Biochemist: The target is a plasmid stabilization system protein from Aeoliella mucimassa: MQNALGETLSQIERSPYLGEQYDHPKLHNVRRVLVNRYSNYSLYYQVNESSILVIRAIHNARQIDSALATPP

The binder is an antibody Fv, numbered sequentially along each chain, starting as: VH: EVQLVESGGGLVQPGGSLRLSCAASGFTFSSYAMTWVRQAPGKGLEWVSYINDDSSDIYYADSVKGRFTISRDNSKNTLYLQMNSLRAEDTAVYYCARQYQDGLTLYLDVWGQGTLVTVSS VL: DIQMTQSPSSLSASVGDRVTITCQASQDIFFFLNWYQQKPGKAPKLLIYDADDLHTGVPSRFSGSGSGTDFTFTISSLQPEDIATYYCQQLLSMPYTFGQGTKVEIK

How does it sit?

Structural biologist: In CDR-H3, heavy Gln101 hydrogen-bonds to the target's His59 and Gln63, while heavy Leu104 and Leu106 cover a patch around target Arg56. Three CDR-L1 phenylalanines meet target residues including Leu27, Leu53 and Ile55, and binder aspartates pair with target Lys26 and Arg62. All the structures and binding effects here come from computation, not measurement.

Biochemist: What does heavy p.Tyr32Trp + light p.Leu92Gln do?

Structural biologist: It is predicted to be helpful, and becomes the working design. In CDR-H1, tryptophan keeps tyrosine's contact with target Gln63. In CDR-L3, leucine's backbone bond to target Arg56 gives way to a hydrogen bond from glutamine's polar side chain to the target's Ile55 backbone. Either swap could be responsible.

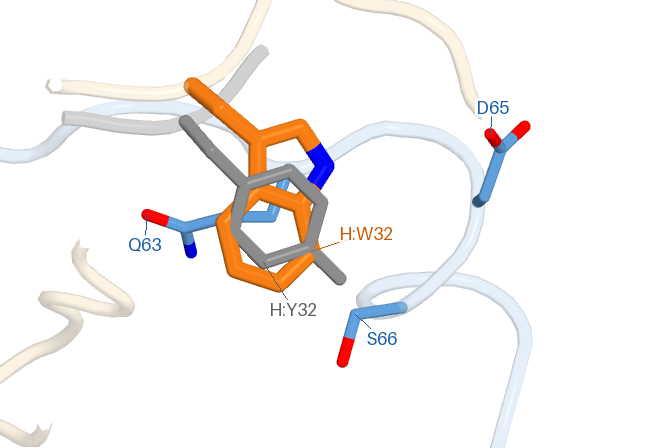
Heavy p.Tyr32Trp near target Gln63, Asp65 and Ser66, with the old side chain gray, the new orange and the target blue. Dashes in these pictures mark polar contacts in a single prediction; some don't hold up in repeat predictions, and the text doesn't count them.

Biochemist: And heavy p.Asp102Trp + light p.Phe32Ile?

Structural biologist: This mutant is predicted to be harmful. Heavy Asp102 only grazes target Gln63, whereas tryptophan lies against Asn60. But the smaller light Ile32 gives up the ring's packing with target Ile55 and Arg56, which may outweigh that gain.

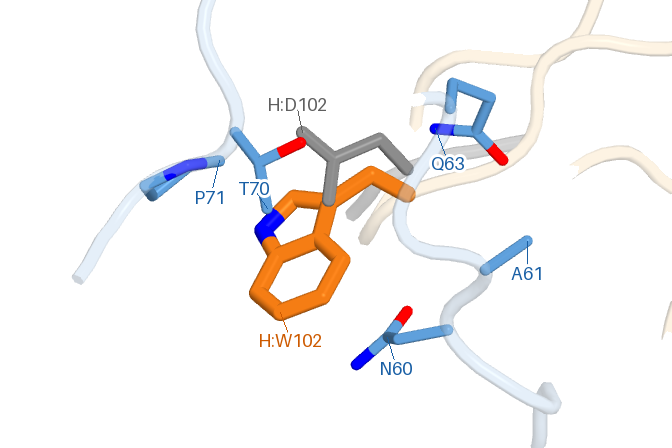
Heavy p.Asp102Trp near target Asn60, Ala61 and Gln63.

Biochemist: What about light p.Phe31Leu + p.Gln92Thr?

Structural biologist: The prediction is harmful. Leucine keeps target Lys26 and Leu27 but loses His24, and threonine drops the bond to target Ile55. Both side chains may be too short.

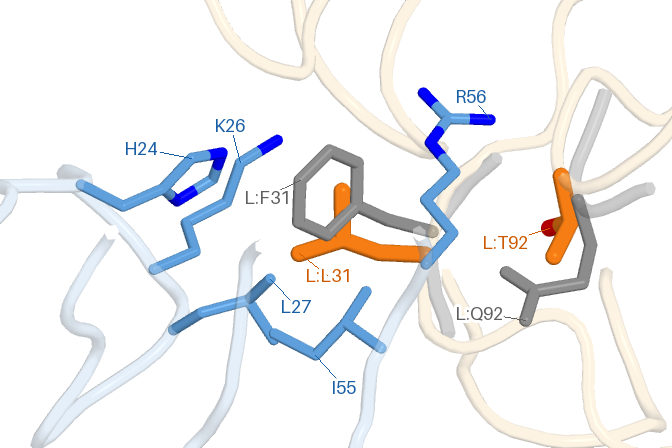
Light p.Phe31Leu + p.Gln92Thr near target His24, Lys26, Leu27, Ile55 and Arg56.

Biochemist: Heavy p.Leu104Ser + p.Leu106Glu?

Structural biologist: Those are predicted to be very harmful, leaving no reliable placement on the target. Heavy Leu104 normally nestles among target Tyr22, His24, Tyr44 and Arg56, and heavy Leu106 against Arg56 and Ile58. A small polar group and a charge probably cannot replace that greasy surface.

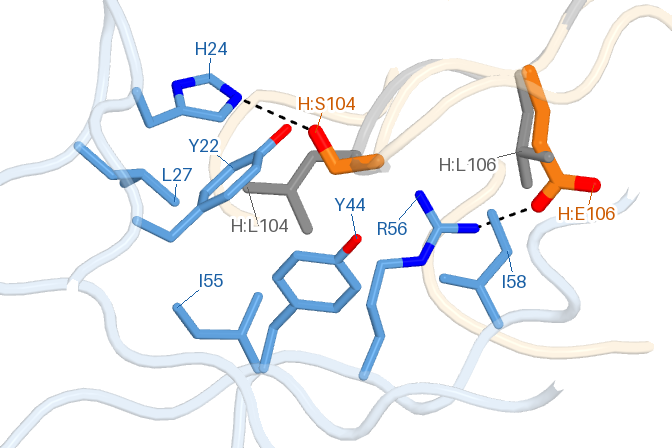
Heavy p.Leu104Ser + p.Leu106Glu near target Tyr22, Tyr44, Arg56 and Ile58.

Biochemist: How does heavy p.Gln101Pro + light p.Gln92Asp fare?

Structural biologist: It is predicted to be severely harmful, and the binding mode becomes uncertain. Both glutamines hydrogen-bond to the target's backbone, at His59 and Ile55 respectively. Proline lacks a donor and constrains the loop, while aspartate is shorter and charged, so both are suspects.

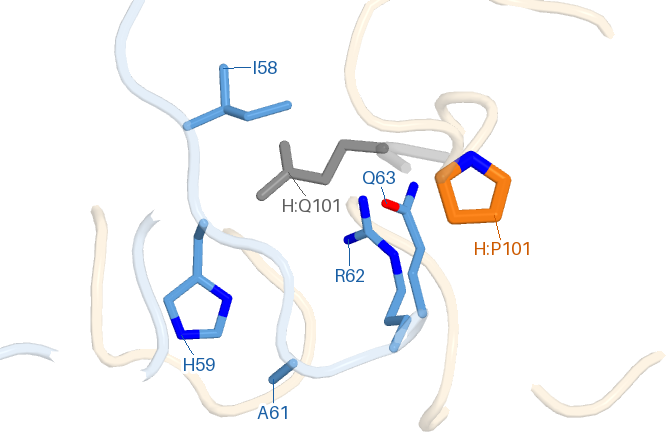
Heavy p.Gln101Pro near target His59, Ala61 and Gln63.

Biochemist: And heavy p.Gln101Tyr + light p.Gln92Ala?

Structural biologist: Harmful, by prediction. The antibody shifts: tyrosine settles against target Arg56, Ile58 and His59, and alanine makes a backbone bond to target Ala61. Both glutamines' bonds go, along with heavy-chain contacts to target Gln63 and Asp65, and the new arrangement apparently fails to compensate.

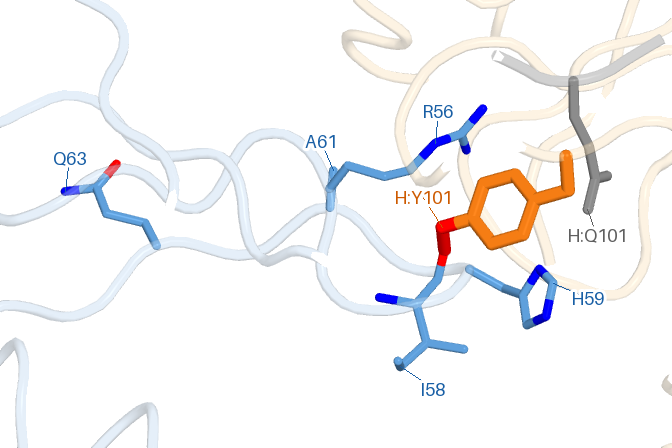
Heavy p.Gln101Tyr near target Arg56, Ile58 and His59.

Biochemist: What happens with heavy p.Leu104Asn + light p.Phe30Leu?

Structural biologist: The pair is predicted to be harmful. Asparagine, roughly leucine's size but polar, only skims the target's Tyr22 patch. Light Phe30 spans target Leu27, Leu53 and Ile55, whereas leucine just brushes Ile55. Lost hydrophobic packing is the likely cost.

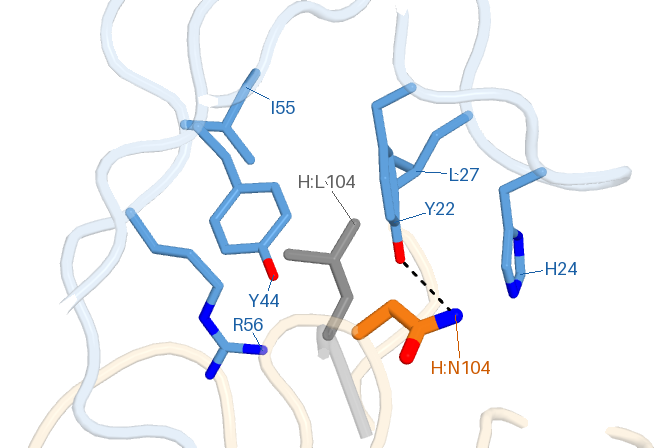
Heavy p.Leu104Asn near target Tyr22, His24, Tyr44 and Arg56.

Biochemist: Heavy p.Leu104Ile + p.Tyr107Phe?

Structural biologist: These are predicted to be harmless, with no clear gain, so the working design stands. Isoleucine keeps leucine's four target partners and makes backbone bonds to Tyr22 and Arg56. Phenylalanine meets target Pro72 as tyrosine does. Preserving the packing seems sufficient.

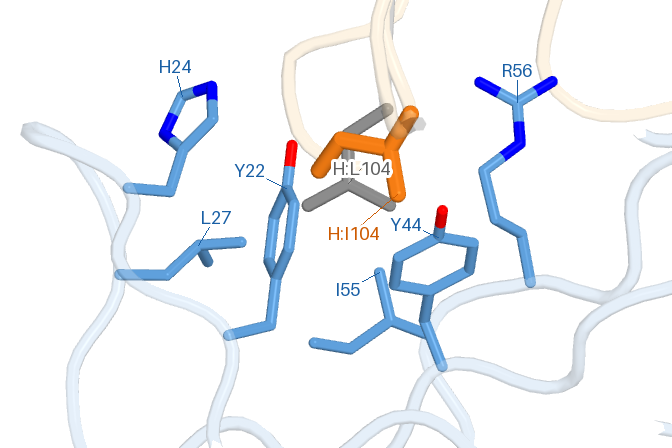
Heavy p.Leu104Ile near target Tyr22, His24, Tyr44 and Arg56.

Biochemist: What about heavy p.Asp102Trp + light p.His55Thr?

Structural biologist: This is predicted to be helpful, and both swaps join the working design. The broad indole rests against target Asn60 and Ala61, where aspartate offers little. In CDR-L2, threonine meets target Leu68, while histidine has no consistent partner. Tryptophan's earlier result came with a different companion, so its own share is unclear.

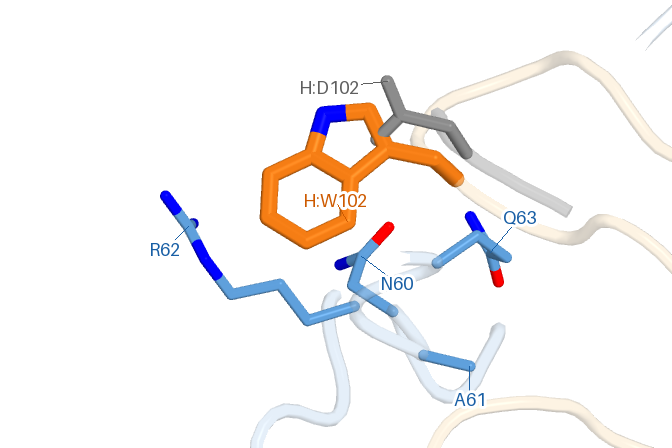
Heavy p.Asp102Trp near target Asn60, Ala61 and Gln63.

Biochemist: And light p.Phe32Ile + p.Gln92Leu?

Structural biologist: That is predicted to be harmful. Isoleucine again loses the ring's packing, and leucine trades glutamine's bond to target Ile55 for a backbone bond to Arg56. Heavy-chain contacts with target His24 and Ile58 slip too, suggesting a looser fit.

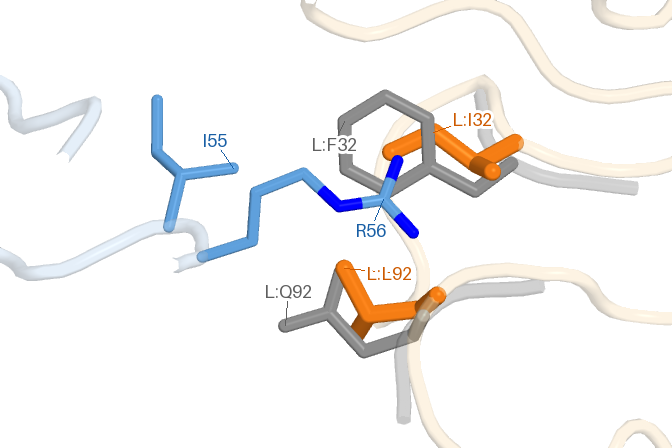
Light p.Phe32Ile + p.Gln92Leu near target Ile55 and Arg56.

Biochemist: Heavy p.Trp102Glu + p.Leu106Gln?

Structural biologist: Prediction marks it as harmful. Glutamate loses tryptophan's contact with target Asn60 and hardly reaches Ala61, though glutamine still meets target Ile58 as leucine does. Neighboring heavy Gln101 loses bonds to target His59 and Ala61, so the damage may spread along the loop.

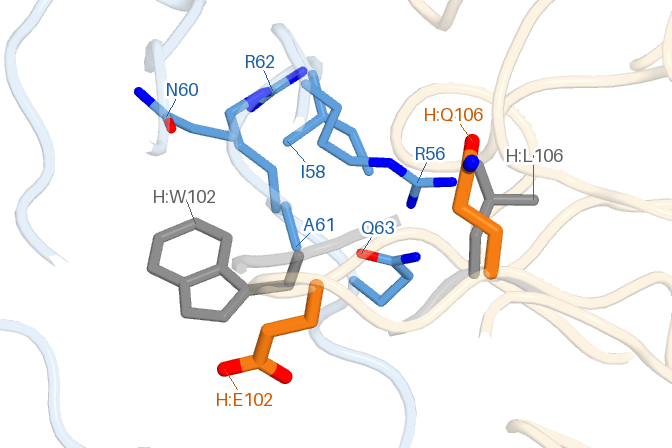
Heavy p.Trp102Glu + p.Leu106Gln near target Ile58, Asn60 and Ala61.

Biochemist: How about heavy p.Leu106Val + light p.Phe30Asp?

Structural biologist: Together they are predicted to be harmful. The shorter valine retreats from target Ile58. Aspartate, a poor match for hydrocarbon, largely abandons the target's Leu27, Leu53 and Ile55, and light Gln92 loses its Ile55 bond.

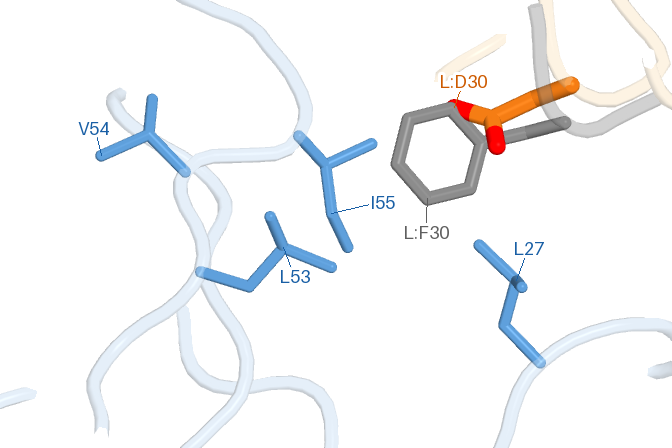
Light p.Phe30Asp near target Leu27, Leu53 and Ile55.

Biochemist: Light p.Phe30Met + p.Leu91Gln?

Structural biologist: This mutant is also predicted to be harmful. Methionine keeps target Leu27 and Ile55 but misses Leu53, perhaps for want of the ring's breadth. Glutamine retains the backbone bond to target Arg56, while heavy Asp57 loses its bond to target Tyr41.

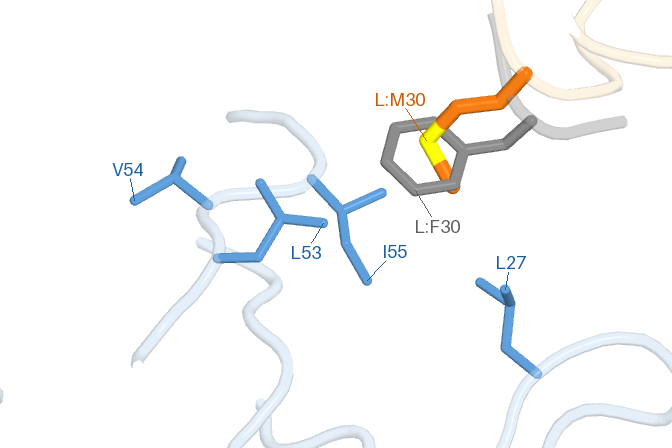
Light p.Phe30Met near target Leu27, Leu53 and Ile55.

Biochemist: What does heavy p.Gln101His + light p.Tyr49Gln do?

Structural biologist: It is predicted to be strongly harmful. Histidine loses glutamine's contact with target Ile58 and its bonds to His59 and Ala61, and heavy Trp102 and Gly103 let go of target Asn60. Light Tyr49, in the framework, loses only faint contacts with target Lys26 and Leu68, so I suspect the histidine more.

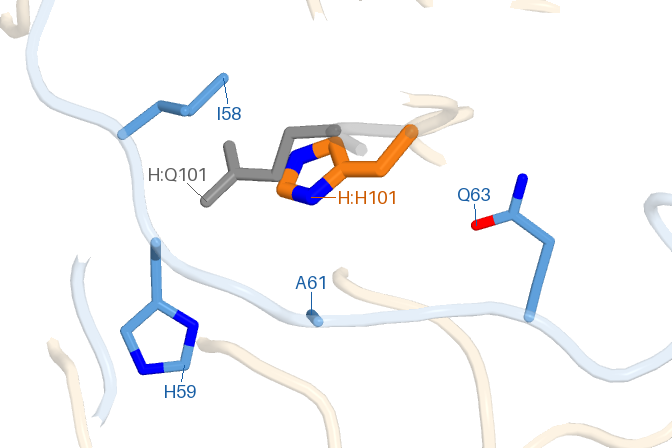
Heavy p.Gln101His near target Ile58, His59, Ala61 and Gln63.

Biochemist: And light p.Phe32Ile + p.Leu91Val?

Structural biologist: That combination is predicted to be helpful, and enters the working design. Isoleucine makes only glancing contact with target Ile55 and Arg56, while valine keeps leucine's backbone bond to Arg56. Heavy Gly103 gains a backbone bond there too, and heavy Asn52 meets target His59, though heavy Trp102 leaves Ala61. The contacts don't fully explain it; since Ile32 appears in two harmful mutants, its partner may matter.

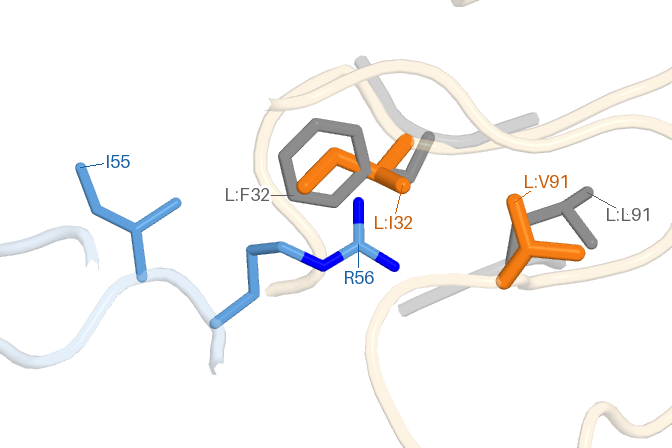
Light p.Phe32Ile + p.Leu91Val near target Ile55 and Arg56.

Biochemist: Heavy p.Tyr100Phe + p.Gly103Phe?

Structural biologist: The predicted effect is very harmful, with no dependable model of the complex. Heavy Tyr100 lies against target Gln63, and heavy Gly103 makes backbone bonds to target Arg56 and Asn60. A ring may not fit in glycine's place, though the lost tyrosine hydroxyl could also contribute.

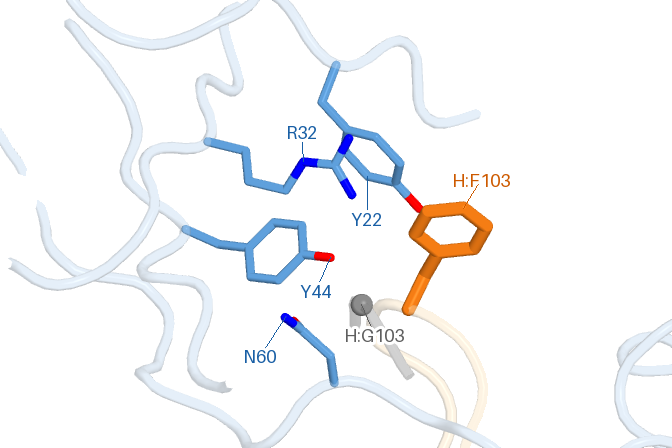
Heavy p.Gly103Phe near target Tyr22, Arg32, Tyr44 and Asn60.

Biochemist: Which design comes out best?

Structural biologist: The one with heavy p.Tyr32Trp + p.Asp102Trp and light p.Phe32Ile + p.His55Thr + p.Leu91Val + p.Leu92Gln. It is predicted to be far better than the start, with moderate confidence in its interface: VH: EVQLVESGGGLVQPGGSLRLSCAASGFTFSSWAMTWVRQAPGKGLEWVSYINDDSSDIYYADSVKGRFTISRDNSKNTLYLQMNSLRAEDTAVYYCARQYQWGLTLYLDVWGQGTLVTVSS VL: DIQMTQSPSSLSASVGDRVTITCQASQDIFFILNWYQQKPGKAPKLLIYDADDLTTGVPSRFSGSGSGTDFTFTISSLQPEDIATYYCQQVQSMPYTFGQGTKVEIK

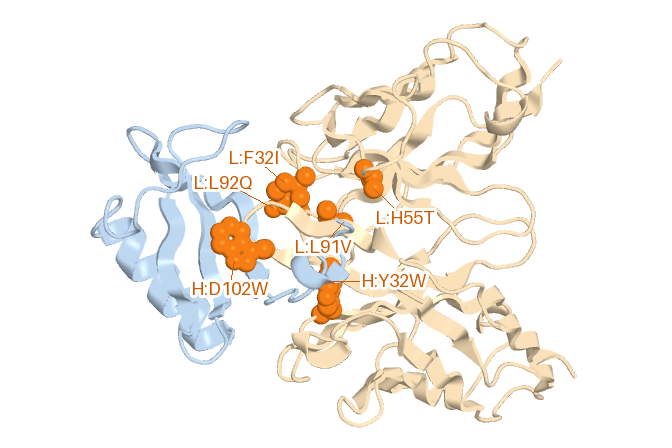
The final complex, with the target pale blue, the binder pale orange and side chains that differ from the start as orange spheres.

Biochemist: So what does this target want?

Structural biologist: With the caveat that every swap comes paired, the predictions favor glutamine at heavy 101 and light 92, bonding to the target's backbone at His59 and Ile55. They favor leucine or isoleucine at heavy 104 for the target's Tyr22 patch, leucine at heavy 106, and phenylalanine at light 30 and 31 around target Leu27. The best design also has tryptophans at heavy 32 and 102, beside target Gln63 and Asn60, and keeps its aspartates against target Lys26 and Arg62, though those go untested. Light 32 tolerates isoleucine alongside light Val91. The predictions argue against polar or charged groups on the hydrophobic patches, replacing either glutamine, and bulk in place of heavy Gly103.